# Designing a minibinder against the nitrate reductase delta subunit

The target is the delta subunit of nitrate reductase from Phyllobacterium, or possibly one domain of it.

Target sequence: MLKSAIPDRERLTAIRRVKTWTAERFSLSDDMTVSVIEVACGLPGCPPLETIVTFWTTSDSRHAFKVFKPISEVTPEDLPPSWMKQAIVSNGDDLSCC

The site has three parts. A helix offers mostly positive charge, with R9, R11, R16 and K19, plus the acid D8 and the apolar L12. Beside it, strands show a greasy face: V34, I37, V39, I52 and W56, with T54 among them. Loops frame the edge, with T33, S59 and D60, and the stretch from G92 to C97.

The binder is an 87-residue helical minibinder.

Starting binder sequence: YKEFERMFYKILRMLKRMKDPKFRRLRRKFQRFFDDFIEGFEDSEDLEYRLMRIVDAIKKEAIRSPNPKDAKELINLLNDLIDKFFD

Predicted starting complex, target first:
């Protein structure tokens, strides 16, 4: 049995890493919700994979940003600065690919 | 195991509450995964792969939902499930 869990578990590790950076950048508590997903985009001119980060500061306050990289390539420098928190409020319409 | 069942049922209930018709298809896929998990016939790597794909699909639709409260609750439940399943 030489099955590797590295592809899915490596992706999970990257997800957790981005969640940690997001919580630190925007001062989120442990009980605040963060979602990190990697989305494929087939449109010409768009990157083939992009990362979407969504977080909630209240039940009604949803924030989101995109990184135009696969999740494994995201770095802390790719995250918006903390002062942009209000500028990245999301109603969901802006989360289609590119 | 009993905790997993509770988690699965909470997520299934939440998916039923989501109004967008896309969640009905996603609920059926999640139900099939749960049934297969309980029966224990599949390899653990196949179950991990299927769960990651189903959860990604649900999250993709949830973050676009016009109801941010319901989306938040669903994402929390999915995050808890993933954390427990891969623990």
């Amino acid at each position: 049995m030489l099955k590797s869990a590295i592809p899915d578990r490596e992706r999970l590790t990257a997800i957790r890493r981005v969640k940690t950076w997001t919580a630190e950048r925007f001062s989120l508590s442990d009980d605040m919700t963060v979602s990190v997903i990697e989305v494929a985009c087939g449109l010409p001119g768009c990157p083939p994979l992009e990362t979407i980060v969504t977080f909630w500061t209240t039940s009604d306050s949803r924030h989101a940003f995109k990184v135009f990289k696969p999740i494994s390539e995201v770095t802390p420098e790719d995250l918006p600065p903390s002062w942009m928190k209000q500028a990245i409020v999301s109603n969901g319409d802006d989360l289609s690919c590119c | 195991y009993k905790e997993f069942e509770r988690m699965f049922y909470k997520i299934l209930r939440m998916l039923k509450r989501m109004k967008d018709p896309k969640f009905r298809r996603l609920r059926r896929k999640f139900q099939r995964f749960f049934d297969d998990f309980i029966e224990g016939f599949e390899d653990s790597e196949d179950l991990e792969y299927r769960l990651m794909r189903i959860v990604d699909a649900i999250k993709k639709e949830a973050i676009r939902s016009p109801n941010p409260k319901d989306a938040k609750e669903l994402i929390n439940l999915l995050n808890d499930l993933i954390d427990k399943f891969f623990d």

Its helix 3 sets E48 and D56 against target R9 and R11, R53 against target D8, and I63 into the greasy strands. Its helix 4 brings K72, I75 and N76 to T33 and W56, and N79 to K19. Every structure and every binding effect described here is computed, not measured.

Each design below is compared with the running best, which at first is the starting binder.

## P68->A and N79->Q

The first design changes two helix 4 positions, P68->A and N79->Q. It is predicted to bind better, and both substitutions carry forward.

A68 keeps its backbone hydrogen bond to target W56 and its contact with R62, but loses touch with D60. Q79 keeps both of N79's hydrogen bonds, to K19 and to the backbone of V34. Nearby, binder K59 now bonds to the backbone of V36. These shifts are small, and they don't settle where the gain comes from.

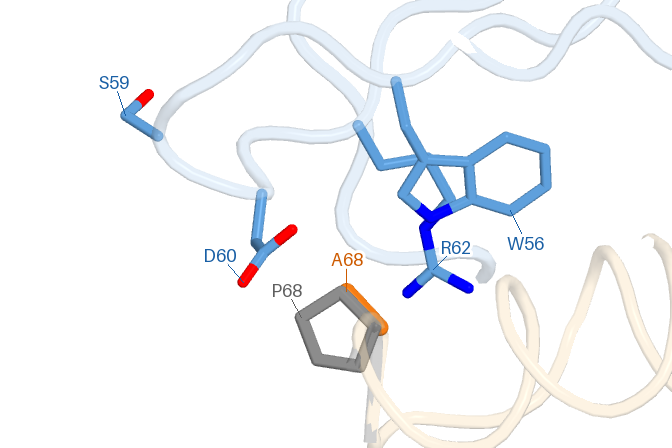
P68->A beside target W56, S59, D60 and R62, with the old side chain gray, the new one orange and the target's residues blue. Throughout, dashed lines are the polar contacts of just the one model drawn; some don't hold up in repeat predictions, and the text doesn't count them.

## R53->Y, D56->W and D83->W

This design places three aromatics, R53->Y, D56->W and D83->W, and its computed binding goes far down. The running best stays.

R53 had a salt bridge with target D8, and D56 had one with R11. Y53 touches only M1, while W56 lies against M1, I37 and V39 and bonds to the backbone of E38. W83 finds no lasting contact. A likely reason is lost charge pairing: the aromatic surface doesn't replace the acid facing R11.

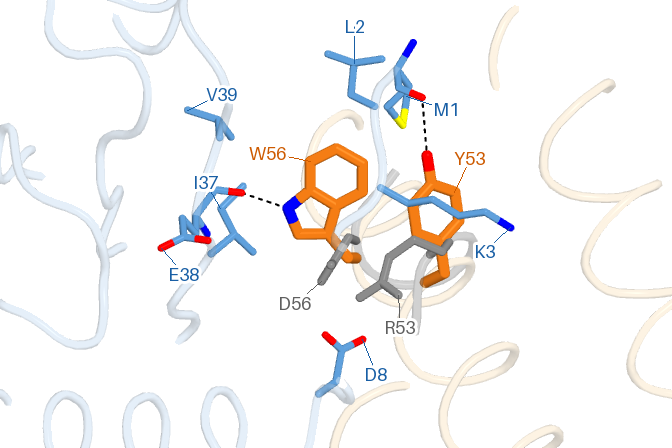
R53->Y and D56->W near target M1, D8, I37, E38 and V39.

## A68->F, K72->Q and Q79->D

Next come A68->F, K72->Q and Q79->D, all on helix 4. Predicted affinity is about level with the running best, so none is kept.

F68 spreads over target W56, S59, D60, S61 and R62, but the backbone bond to W56 goes. Q72 still meets T33 and W56. D79 swaps two hydrogen bonds for a salt bridge with K19, a natural partner for an acid. Gains and losses may roughly cancel here.

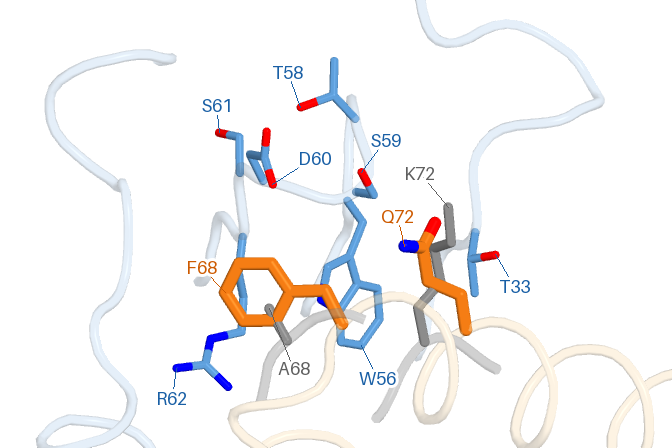
A68->F and K72->Q near target T33, W56, S59, D60 and R62.

## K60->Y, R64->K and A71->G

This design combines K60->Y and R64->K on helix 3 with A71->G on helix 4. It comes out ahead in the prediction, and all three substitutions join the running best.

K60 already lay along target I37 and V39. Y60 keeps both, reaches S96, and adds a side-chain hydrogen bond to the backbone of C97. K64 still rests on L95, and position 71 makes only glancing contact before and after. Tyrosine, part aromatic and part polar, probably suits this greasy patch with its polar rim, though the three changes are not tested apart.

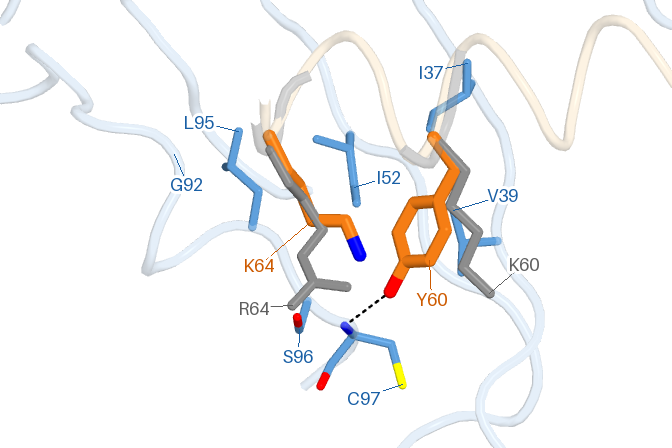
K60->Y and R64->K near target I37, V39, L95, S96 and C97.

## Y60->K, K69->Y and F86->Y

Here Y60->K restores the original lysine, alongside K69->Y and F86->Y. The design is predicted to bind worse, and the running best stands.

K60 keeps only target V39, giving up I37, S96 and the bond to C97. Y69 has just a faint contact with D60. Y86 still covers R9 and L12 but loses its backbone bond to R9, and binder E48 loses its salt bridge with that same arginine. The poorer contacts at position 60 probably contribute, but the other losses could matter as much.

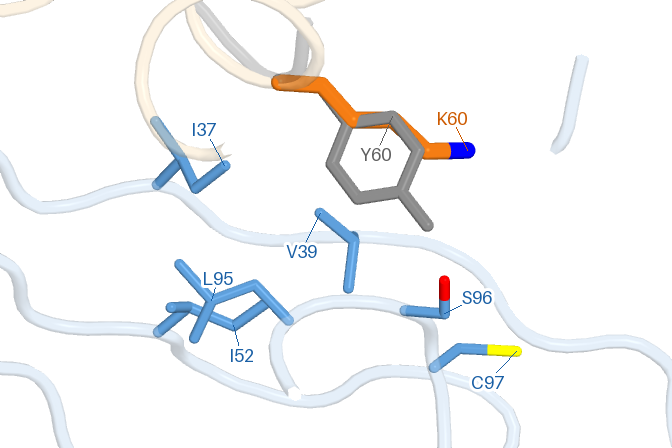
Y60->K near target I37, V39, L95, S96 and C97.

## K2->P, R28->K and N76->D

This design makes two changes away from the interface, K2->P and R28->K, and one within it, N76->D. Computed binding goes up, and all three are carried forward.

Neither position 2 nor position 28 has a lasting target contact, before or after. D76 keeps N76's hydrogen bond to target T33 and its contact there. Elsewhere, binder K72 now reaches S59. The contacts don't explain the improvement.

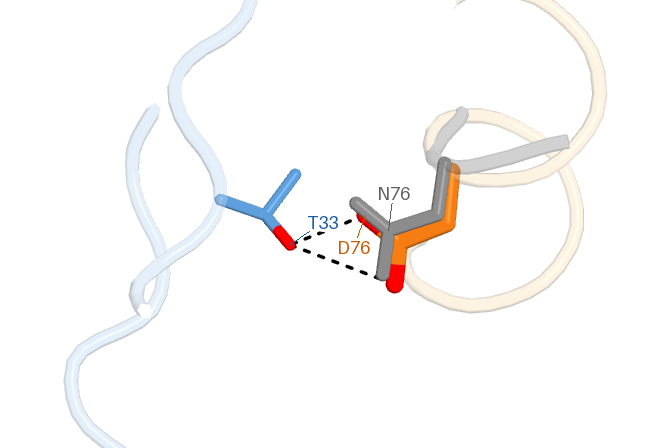
N76->D beside target T33.

## E48->D, D56->L and Q79->L

Three polar positions change: E48->D, D56->L and Q79->L. Predicted affinity is lower, and the running best is unchanged.

D48 keeps the charge on a shorter side chain, yet its salt bridge with target R9 is gone. L56 leaves R11 unpaired and leans on I37 instead. L79 gives up the bonds to K19 and V34 for loose contact. Leucine can't pair with a positive charge, which plausibly hurts beside R11 and K19.

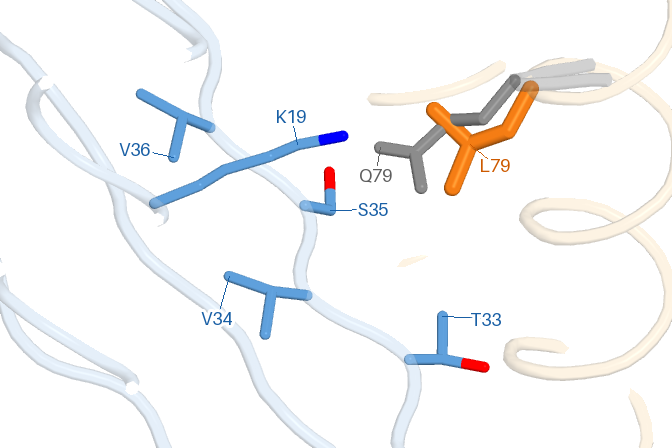
Q79->L near target K19, T33 and V34.

## K69->N and D76->S

Two helix 4 residues shrink, K69->N and D76->S. The prediction puts this design about even with the running best, which stays as it is.

K69 had shared a backbone-to-backbone hydrogen bond with target S59; N69 only grazes D60. S76 loses the hydrogen bond to T33. Meanwhile binder K72 forms a salt bridge with D60, and that new charge pairing may offset the losses.

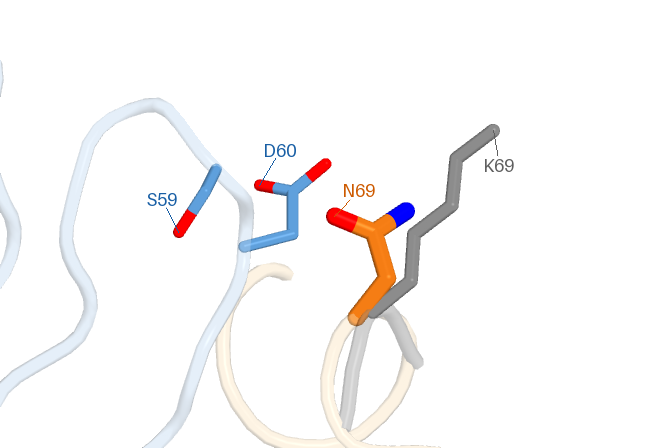
K69->N beside target S59 and D60.

## E48->A and I75->L

This pair is E48->A on helix 3 and I75->L on helix 4. It comes out behind in the prediction and is not kept.

A48 can't pair with target R9 and sits against A5 instead. L75 keeps S35 and W56 but loses T33. Around position 48, binder M52 drops D8 and L12, and R53 drops its salt bridge with D8. The missing negative charge is a reasonable suspect, although I75->L may share the blame.

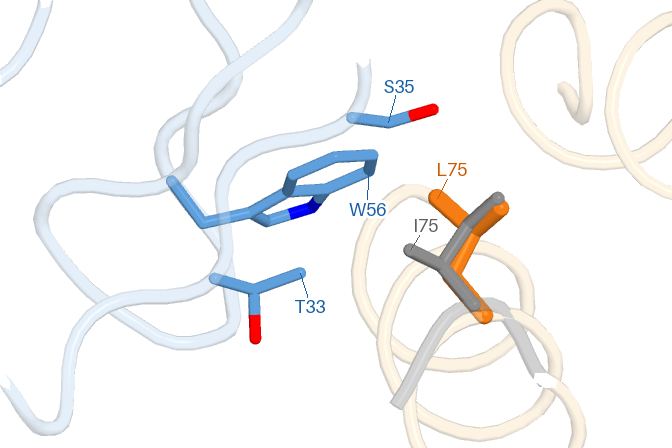
I75->L near target T33, S35 and W56.

## E48->L, Y60->W and K69->L

Three larger or greasier side chains arrive together: E48->L, Y60->W and K69->L. The design is predicted to bind more weakly, and the running best remains.

L48 touches target D8 but no longer pairs with R9. W60 covers I37, V39, I52 and S96, yet lacks the bond to the backbone of C97. L69 loses its backbone bond to S59. More apolar surface doesn't seem to make up for the lost polar contacts.

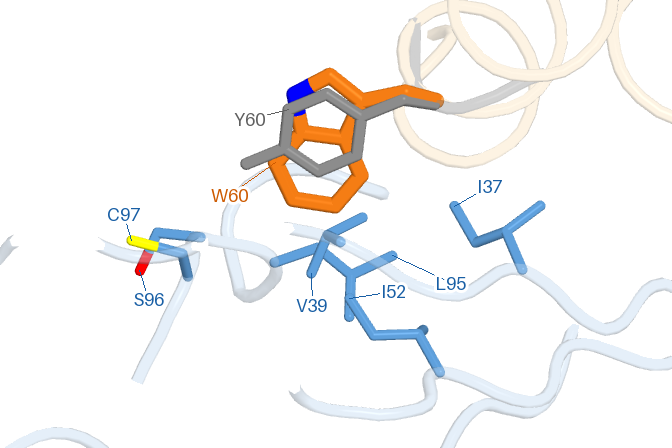
Y60->W near target I37, V39, I52, S96 and C97.

## Y60->R, I63->A and A68->S

This design carries Y60->R, I63->A and A68->S. Its computed binding falls a long way, and nothing is kept.

R60 still lies along target I37 and V39 but loses the C97 bond. A63 keeps T54 and its backbone bond to R62, while I37, I52 and L95 go uncovered. S68 is left with only light contacts. Alanine's small size probably leaves the greasy strands poorly filled, though the design doesn't isolate that effect.

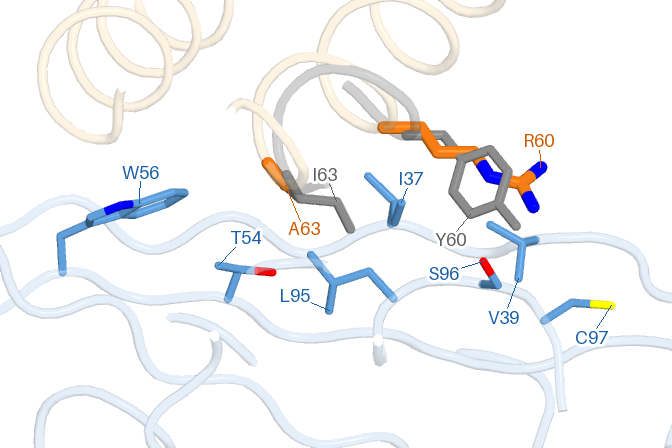
Y60->R and I63->A near target I37, V39, T54, L95 and C97.

## M52->E, R53->A and I63->L

All on helix 3, the substitutions are M52->E, R53->A and I63->L. Predicted affinity drops, and the running best holds.

E52 places a negative charge near target D8, another acid. A53 makes no lasting contact, so R53's salt bridge with D8 is gone. L63, by contrast, keeps every contact I63 had. The charge changes around D8 therefore look the likelier cause.

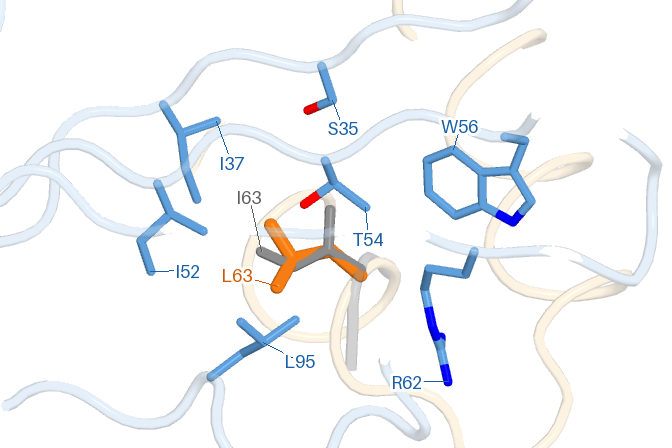
I63->L near target I37, I52, T54, R62 and L95.

## M52->R, Y60->I and K64->H

Now M52->R, Y60->I and K64->H are tried together. The design is predicted to bind worse, and the running best stays.

R52 gains a salt bridge with target D8 but also sits close to R11, a like charge. Binder R53 loses its own pairing with D8, and E48 loses R9. I60 holds I37 and V39 without the C97 bond, while H64 adds D94 and a bond to the backbone of L95. One new salt bridge may simply not repay the two that vanish.

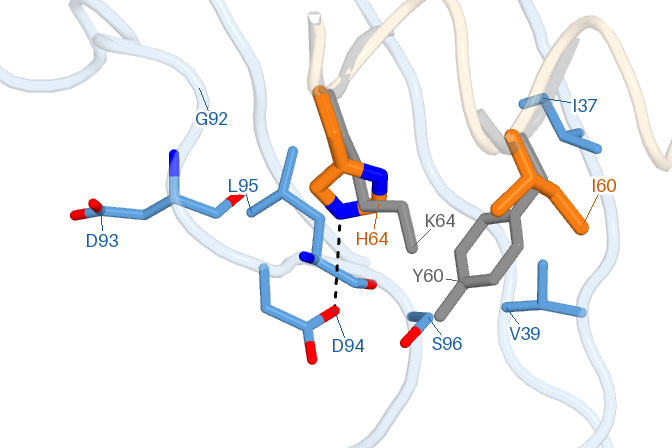
Y60->I and K64->H near target I37, V39, D94 and L95.

## R53->K, K64->V and I75->A

This design trims three side chains: R53->K, K64->V and I75->A. It is predicted to bind far more weakly and is set aside.

K53 keeps the positive charge but loses the salt bridge with target D8. V64 has only light contact around L95. A75 still meets W56 but abandons T33 and S35, and binder Y60 loses V39 and its C97 bond. Lost apolar bulk at position 75 may be part of the cause.

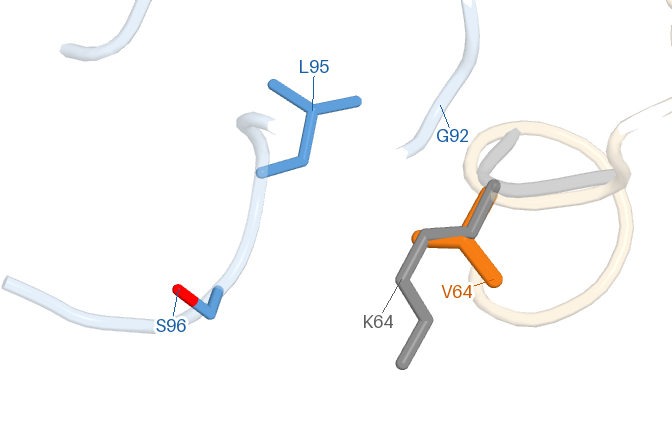
K64->V near target G92, L95 and S96.

## Y60->F, A62->K and I75->V

The substitutions here are Y60->F, A62->K and I75->V. The design falls behind in the prediction, so none is carried forward.

F60 covers target I37, V39 and I52, but without tyrosine's hydroxyl it has no bond to the backbone of C97. K62 only brushes R62, as A62 did. V75 keeps T33 and W56 but loses S35. The missing hydroxyl is a plausible contributor, alongside the smaller residue at 75.

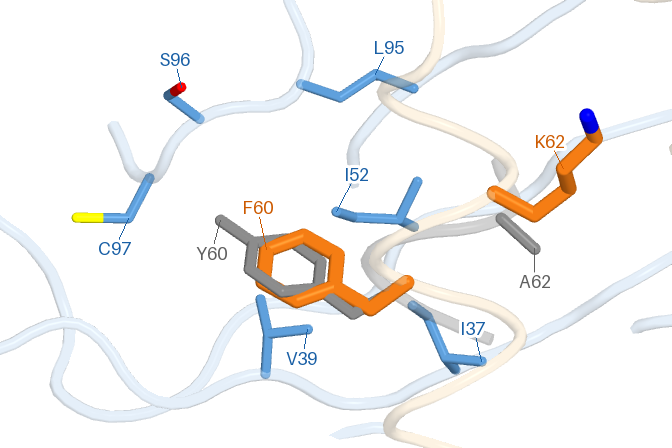
Y60->F and A62->K near target I37, V39, I52 and C97.

## K64->R and S65->A

The last design pairs K64->R, a return to the original arginine, with S65->A. Predicted affinity is essentially unchanged, and the running best stays.

R64 keeps target L95 and gains a hydrogen bond to S96. A65 retains the hydrogen bond to R62, which comes from the backbone and so doesn't need serine's side chain. Either basic residue seems to serve at position 64.

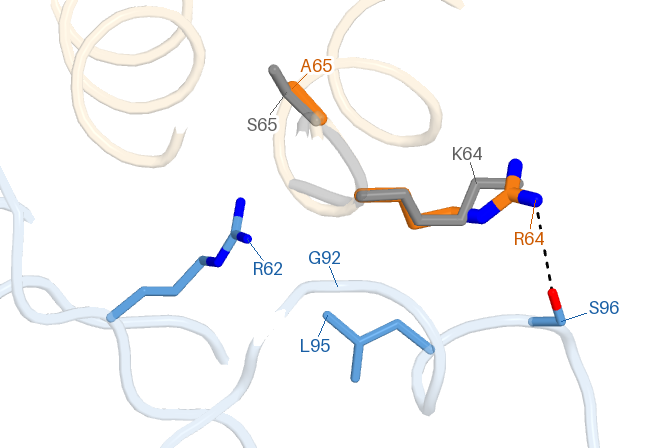
K64->R and S65->A near target R62, L95 and S96.

## The overall best

The overall best is the design that added K2->P, R28->K and N76->D to the earlier gains. It also carries P68->A, N79->Q, K60->Y, R64->K and A71->G, and it is predicted to bind far better than the starting binder.

Final binder sequence: YPEFERMFYKILRMLKRMKDPKFRRLRKKFQRFFDDFIEGFEDSEDLEYRLMRIVDAIKYEAIKSPNAKDGKELIDLLQDLIDKFFD

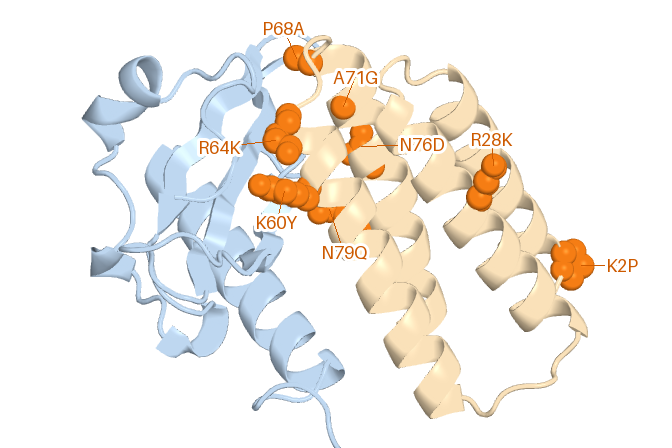
The whole final complex, with the target pale blue, the binder pale orange, and side chains that differ from the start as orange spheres.

## What this target wants from a binder

The predictions favor charge pairing along the target's helix. E48 faces R9, D56 faces R11 and R53 faces D8. Every replacement tried at these positions sits in a design predicted to bind worse, even E48->D and R53->K, which keep the charge. Each came with other changes, so its own cost is uncertain. At 52, the apolar M52 is favored over either charge tried.

Against the strands, the predictions favor filled, mostly apolar contact. I63 and I75 supply it, and cutting either to alanine appears only in designs that fall far behind. Position 60 favors tyrosine, which covers I37 and V39 and bonds to the backbone of C97; lysine, arginine, tryptophan, isoleucine and phenylalanine all appear in weaker designs.

Position 79 favors a polar or acidic side chain near K19, and position 64 a basic one over L95. Positions 69 and 76 tolerate some change, at least together. At 68, alanine is favored, phenylalanine may be tolerated, and serine appears only in a much weaker design.

What to avoid, then, is trading paired charges for grease, placing an acid by D8, or hollowing out the contact with the strands. These remain lessons from predictions, most of them drawn from substitutions made in company.